A binder for this site must cover a patch of strands and loops where acidic, basic and nonpolar side chains lie close together. Covering charged groups strips away their water, a cost that hydrogen bonds, salt bridges and packing must repay. The target is a CopC domain-containing protein from an unclassified Devosia, and the binder is a nanobody. All structures and outcomes here are computed predictions, not laboratory measurements.

Target: MHTIIRNLARAAALAIFCVGAQTLPSLAHAELVSSVPAADAVVEVMPEALVLTFSESIEPAFSKIEIVGPDGLAVGGTSFAIDPANGASVIVTLPAGLPDGSYTVDWAAVAADGHKVSGTYSFDVK

Starting nanobody: QVQLVESGGGLVQAEGSLRLSCLVSGDTVEGNAMGWYRQAPGKQREFVARISRFGSTKYADSVRGRFTISKDNSKKTLYLQMGSLQPEDTAVYYCRLDSDPPYWGQGTQVTVSS

The two are predicted to dock like this:
């Protein structure tokens, strides 16, 4: 009796969640879903690359990613490419020898449908 | 040919406010990042604030929450609103256009008295 009631309550919660999923909310534009390092992360070693994952595929030719170092200057010698295993992920290769400190990532993405969106996040290297 | 002219510096009491301006002639602020740097006597020039070409901002820890950088592309002007000023903010303030090549202004003196 007790176990059946709890299972029914869980099923009802899942049904409510599934009903909400039936509405047609569409993403009107790309947004940043996750990054490596994550926003506000503190890492001990400067990564060799950043990974930015978007909610949909982006157009690399019309998208830009700029990394700003602790001196307030853009980091030169970067390149970026779409992850061949995931068209919604961008890999930004970093040069060697970057100093410890606070880094800001400014991004402007263009979705496949031509919509433009931008954002920013930061991470620290100790 | 690009020139940057800072203005708005001066003498102000501690806890006071100032607004610096940087007029850009010969080019546009729209396509480039810009920033403010400062140099106190006997110290190296240090980063203060940056606004990207996308409009996002970055601040040095020492000024975060007290200073606000902004720009007006139609007036070709970069601003630094400085509040809650302290004597350690005393320096010559320089604006920088982050173009290729980069350009610097000649600086404006800010003096904060106790």
């Amino acid at each position: 009796m007790h176990t059946i009631i709890r299972n029914l309550a869980r099923a009802a919660a899942l049904a409510i969640f599934c009903v909400g999923a039936q509405t047609l909310p569409s993403l009107a534009h790309a947004e940043l879903v996750s990054s490596v390092p994550a926003a506000d992360a503190v890492v001990e070693v400067m990564p060799e690359a950043l990974v930015l994952t978007f909610s949909e595929s982006i157009e690399p030719a019309f998208s830009k990613i700029e990394i700003v170092g602790p001196d307030g200057l853009a980091v030169g010698g970067t390149s970026f490419a779409i992850d061949p295993a995931n068209g919604a992920s961008v890999i930004v290769t970093l040069p060697a020898g970057l100093p410890d400190g606070s880094y800001t990532v400014d991004w402007a993405a263009v979705a496949a449908d031509g919509h433009k969106v931008s954002g920013t996040y930061s991470f620290d290297v100790k | 040919q690009v020139q940057l002219v800072e203005s708005g510096g001066g003498l102000v009491q501690a806890e006071g406010s100032l607004r610096l301006s940087c007029l850009v002639s010969g080019d546009t602020v729209e396509g480039n990042a810009m920033g403010w740097y400062r140099q106190a006597p006997g110290k190296q020039r240090e980063f203060v604030a940056r606004i990207s070409r996308f409009g996002s901002t970055k601040y040095a820890d020492s000024v975060r929450g007290r200073f606000t950088i902004s720009k007006d592309n139609s007036k070709k002007t970069l601003y630094l609103q400085m509040g809650s000023l302290q004597p350690e903010d005393t320096a010559v303030y320089y604006c920088r256009l982050d173009s290729d090549p980069p350009y610097w202004g000649q600086g404006t003196q800010v003096t904060v008295s106790s």

Numbering runs sequentially along each chain, not by an antibody scheme. Each round alters the incumbent, the best design so far, and every swapped residue belongs to the binder.

## Round 1: K58→R

K58, in CDR2, packs against target V68 and hydrogen-bonds to the backbone of target S102. Applied to the starting design, K58→R is predicted to disfavor binding. The variant has no reliable pose, so the reason is uncertain, but arginine's broad tip may fit poorly where lysine's compact amine sits.

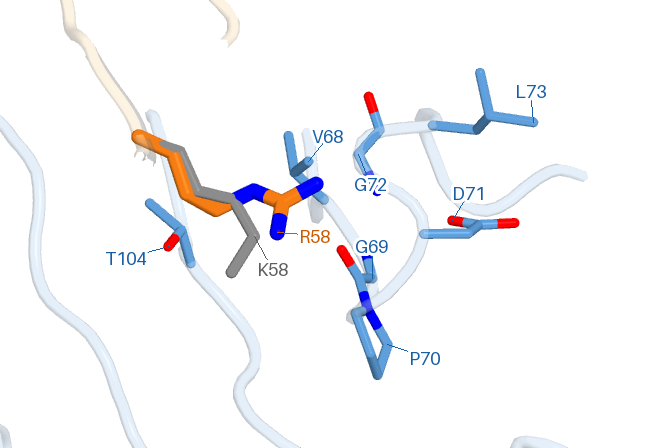
K58→R overlaid on the earlier pose near target V68 and T104, with the old side chain gray, the new one orange and target residues blue. The close-ups each come from a single predicted structure, whose polar contacts are dashed; only those that persist from model to model count as bonds in the text.

## Round 2: F54→W and K58→H

F54, also in CDR2, rests on target D106 and A108, while K58 reaches target V68 and S102. The pair gives a predicted loss of affinity. No dependable pose emerges, and this round alone cannot assign blame.

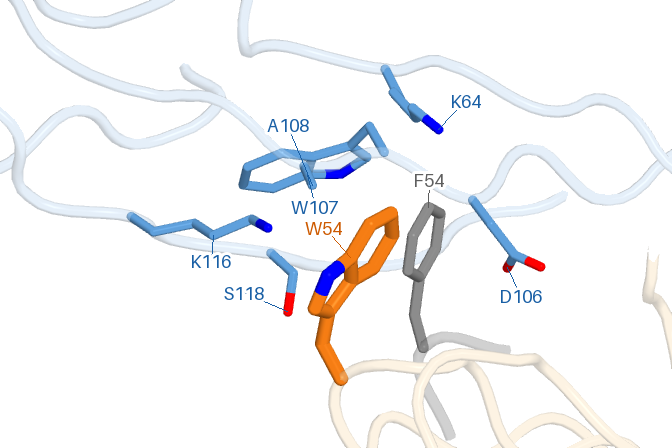
F54→W beside target K64, D106, W107 and A108.

## Round 3: F54→W

Now only the ring lying on target D106 and A108 changes. According to the prediction, this variant binds better, and it becomes the incumbent. W54 keeps those contacts and adds target K64 and W107, so the larger ring probably covers surface that phenylalanine leaves open. This also points to K58→H as the liability in round 2.

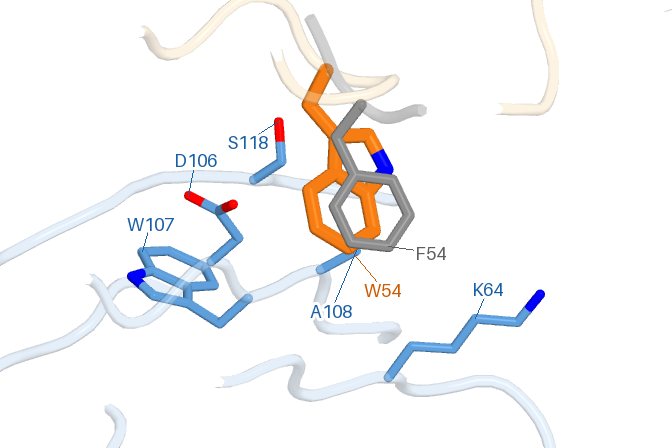
F54→W among target K64, D106, W107 and A108.

## Round 4: S56→G

S56, in CDR2, hydrogen-bonds to target D106 and packs against target T120. If tested, S56→G should come out ahead, and it is carried forward. G56 merely grazes target T120. Losing a hydrogen bond can evidently pay, perhaps because glycine relieves crowding or lets the loop bend more easily.

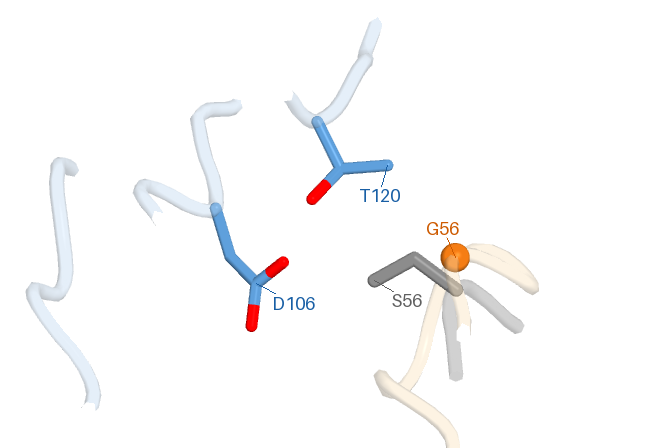
S56→G beside target D106 and T120.

## Round 5: T28→S and R53→D

T28, in CDR1, has no lasting target contact. R53, in CDR2, begins with a salt bridge to target E66 but by now only brushes it. Together the swaps boost predicted binding greatly, and both are kept.

Neither new residue holds the target steadily. However, binder S52 trades packing for a hydrogen bond to target D106, and binder W54 also gains one to that aspartate. The loop may be settling differently, though neither swap can be credited alone.

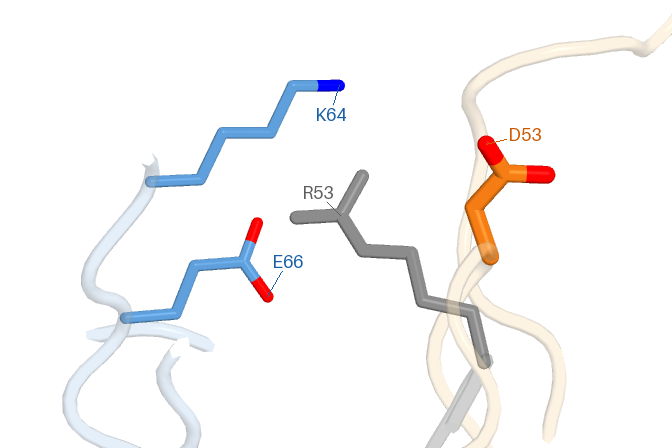
R53→D with target K64 and E66.

## Round 6: R50→K

R50, in CDR2, forms a salt bridge with target E66, packs against target V68 and hydrogen-bonds to the backbone of target G72. R50→K strongly disfavors binding in the model, leaving no trustworthy pose. Positive charge alone seems insufficient: arginine's longer, forked side chain can serve separate acceptors at once.

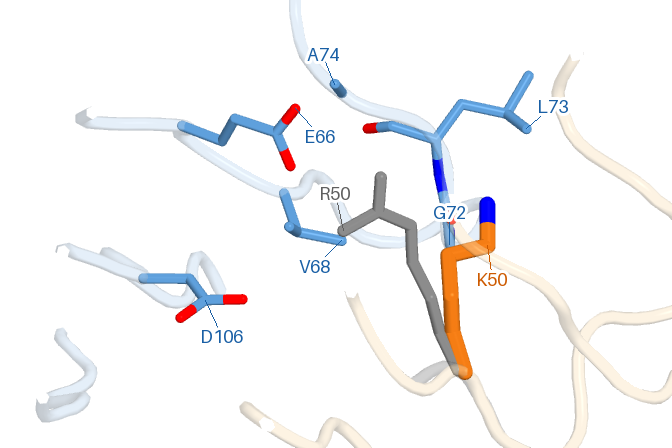
R50→K overlaid on the earlier pose near target E66, V68 and G72.

## Round 7: W54→R

W54 lies across target K64, E66, D106, W107 and A108 and hydrogen-bonds to D106. The swap brings a predicted loss of affinity. R54 makes salt bridges with target E66 and D106 and a hydrogen bond to the D106 backbone, but it presses against the like charge of target K64. That repulsion and the lost ring surface probably outweigh the new pairings.

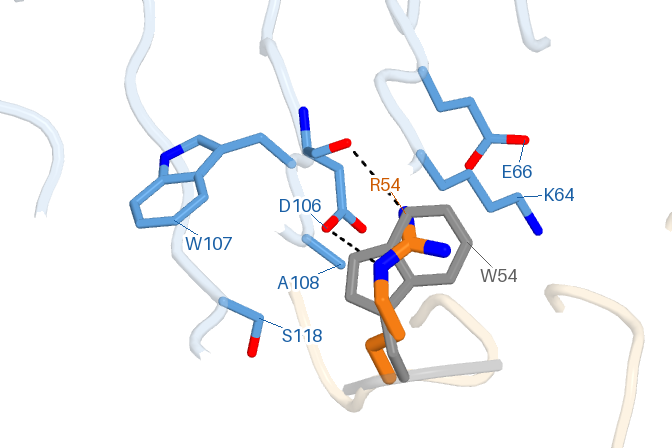
W54→R among target K64, E66, D106 and W107.

## Round 8: W54→D and G56→H

W54 covers the patch around target D106, while G56 skims target D106 and T120. The variant is predicted to bind far worse than the incumbent and has no reliable pose. An acid near target acids and added bulk at 56 are both plausible causes.

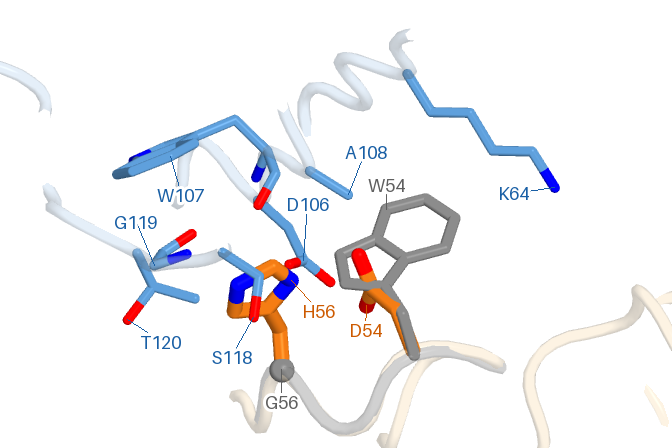
W54→D and G56→H overlaid on the earlier pose near target K64, D106 and T120.

## Round 9: R50→Y

Tyrosine replaces the arginine that links target E66, V68 and G72. If tested, it should fall far behind the incumbent. Y50 still packs against target V68 but loses the salt bridge and backbone hydrogen bond, suggesting that packing alone cannot sustain this position.

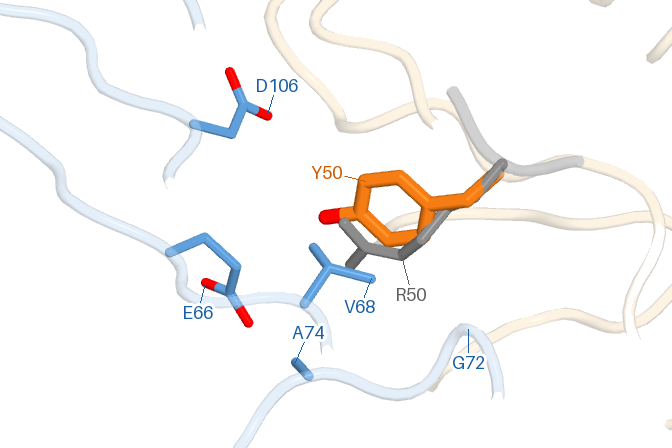
R50→Y beside target E66, V68 and G72.

## Round 10: R50→Q

Glutamine offers neutral hydrogen-bond donors in place of the arginine holding target E66 and G72. It sharply reduces predicted binding, and the pose is uncertain. Together with lysine and tyrosine, it suggests that charge, reach and shape are needed in combination.

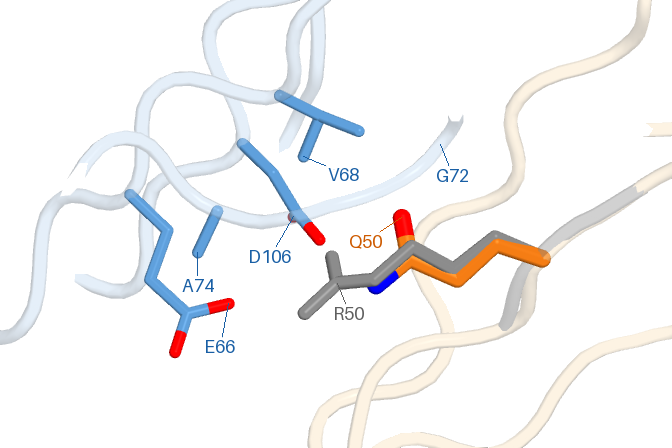
R50→Q overlaid on the earlier pose near target E66, V68 and G72.

## Round 11: G56→Y and D98→N

G56 lightly touches target D106 and T120, and D98, in CDR3, grazes target L73. The pair is predicted to disfavor binding heavily, with no dependable pose. Tyrosine may crowd the interface, but the lost charge at 98 could also contribute.

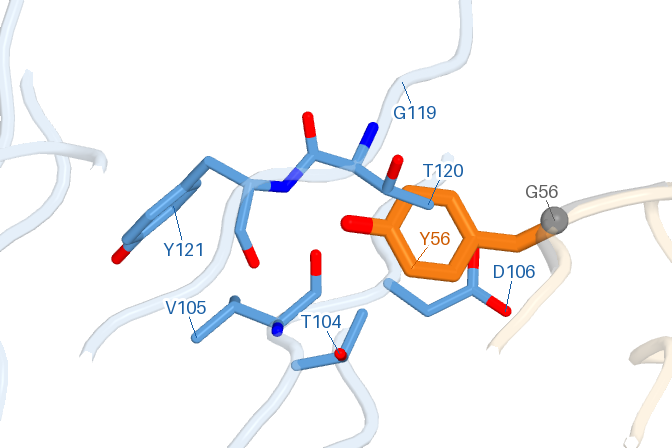
G56→Y overlaid on the earlier pose near target T104, D106 and T120.

## Round 12: D53→N

D53 has no steady partner on the target. Replacing it with its neutral amide gives a large predicted loss of affinity. N53 has no steady partner either, so contacts do not explain the result. The charge may shape the loop or act at a distance.

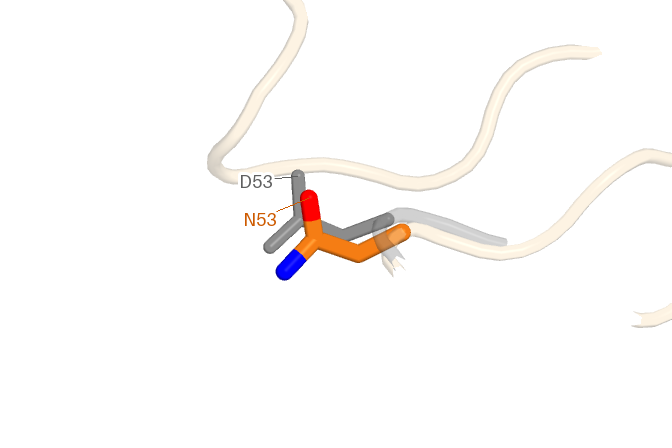
D53→N, with no target residue close enough to draw.

## Round 13: G56→E and D98→V

G56 borders target D106 and T120, and D98 borders target L73. According to the prediction, this variant binds far worse. Its pose is unresolved. Glutamate could crowd and repel target D106, although its effect cannot be separated from valine's.

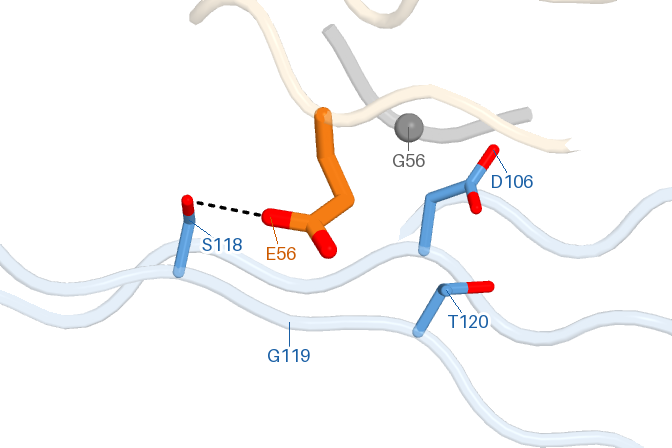
G56→E beside target D106, S118 and T120.

## Round 14: R50→T and W54→H

R50 holds target E66, V68 and G72, while W54 spans the patch from target K64 to A108. With both replaced by smaller residues, the design should come out far behind. No convincing pose is found, and lost reach at either position could be responsible.

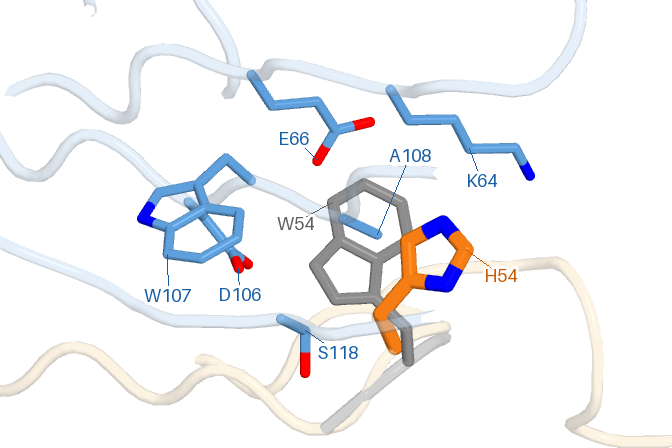
W54→H overlaid on the earlier pose near target K64, E66, D106 and W107.

## Round 15: D98→R

D98 makes only glancing contact with target L73. Reversing its charge greatly reduces predicted binding and leaves the pose uncertain. So light a contact does not explain the loss. All variants changed here lack the acid, which may support the binder's own structure, but only this swap is made alone.

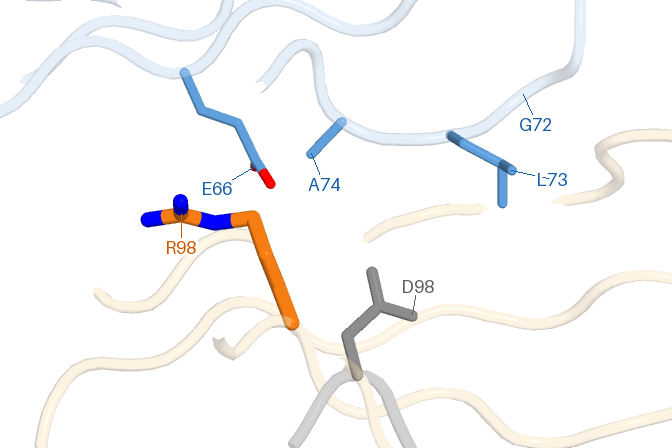
D98→R near target E66, G72 and L73.

## Round 16: S52→L and G56→E

S52 hydrogen-bonds to target D106, and G56 sits lightly against target D106 and T120. The pair strongly disfavors predicted binding and yields no reliable pose. Leucine cannot replace the hydroxyl's bond, and glutamate adds bulk and like charge, so either may be at fault.

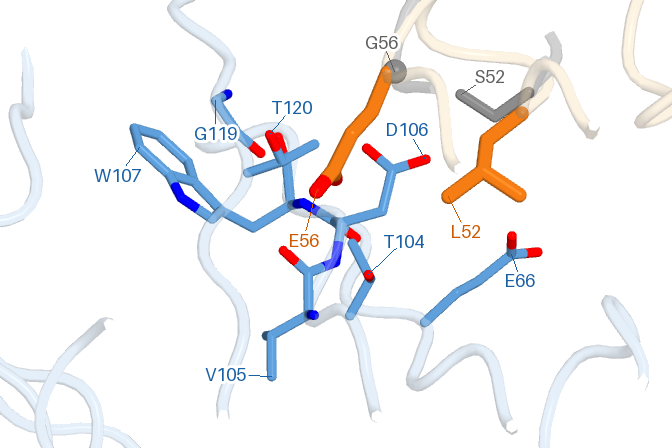
S52→L and G56→E overlaid on the earlier pose near target E66, D106 and T120.

## Round 17: G56→L and K58→R

G56 skims target D106 and T120. In the incumbent, K58 packs against target V68 and T104 and hydrogen-bonds to target S102 and T104. The result is a large predicted loss of affinity.

L56 packs against target D106. R58 still touches target T104, but leaves S102 and V68 for a salt bridge with D106 and a hydrogen bond to T120. Binder Y37 shifts from target D71 to G72 and L73, binder F47 loses target D71, and binder R50 loses its bond to target G72. The new contacts apparently come at the price of displacing the established ones.

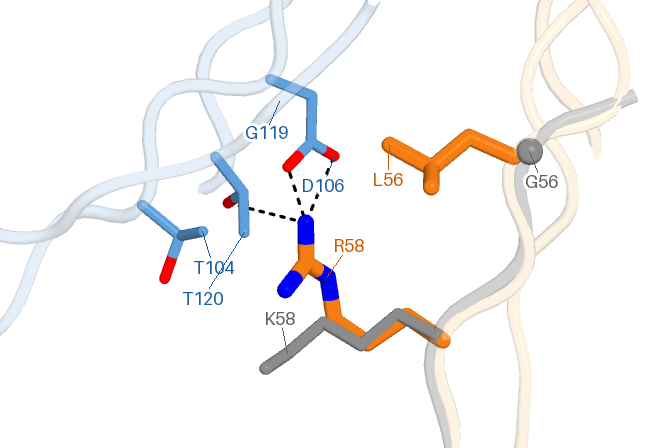
G56→L and K58→R near target T104, D106 and T120, with the old binder overlaid on the new pose.

## Round 18: G56→S

This swap restores the original serine where glycine grazes target D106 and T120. The variant is predicted to bind far worse. S56 regains its hydrogen bond to target D106, and binder D53 forms a salt bridge with target K64, but binder K58 loses a hydrogen bond to target S102. As in round 4, even a small side chain here seems to cost more than it earns.

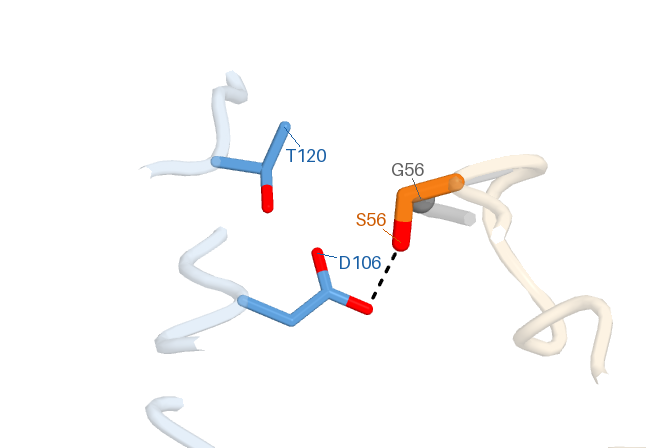
G56→S beside target D106 and T120.

## What the target asks for

The best design is the round 5 incumbent, carrying T28→S, R53→D, F54→W and S56→G. It has a confidently modelled interface and is predicted to bind far better than the start.

Final nanobody: QVQLVESGGGLVQAEGSLRLSCLVSGDSVEGNAMGWYRQAPGKQREFVARISDWGGTKYADSVRGRFTISKDNSKKTLYLQMGSLQPEDTAVYYCRLDSDPPYWGQGTQVTVSS

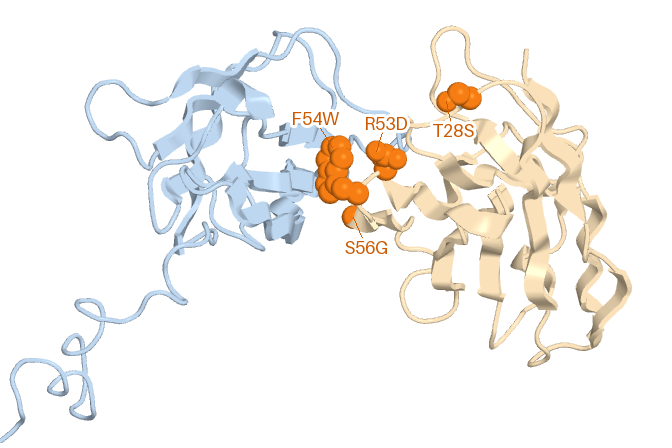
The final complex, with the target pale blue, the binder pale orange and side chains that differ from the start as orange spheres.

The predictions favor an interface carried by CDR2. They call for arginine at binder position 50 to join target E66, V68 and G72, tryptophan at 54 to cover the patch around target D106 and W107, and lysine at 58 to reach target S102 and T104. Binder S52 supplies a small hydrogen-bond donor to target D106, though it is never swapped alone. Framework residues Y37 and F47, never varied, hold the target loop at D71 and G72.

The predictions also favor glycine at binder position 56 and aspartate at 53 and 98, although these scarcely touch the target. They argue against adding a side chain at 56, placing positive charge at 54 beside target K64, and treating lysine and arginine as interchangeable. On this surface, a new salt bridge or hydrogen bond is a poor trade if it disturbs the existing fit.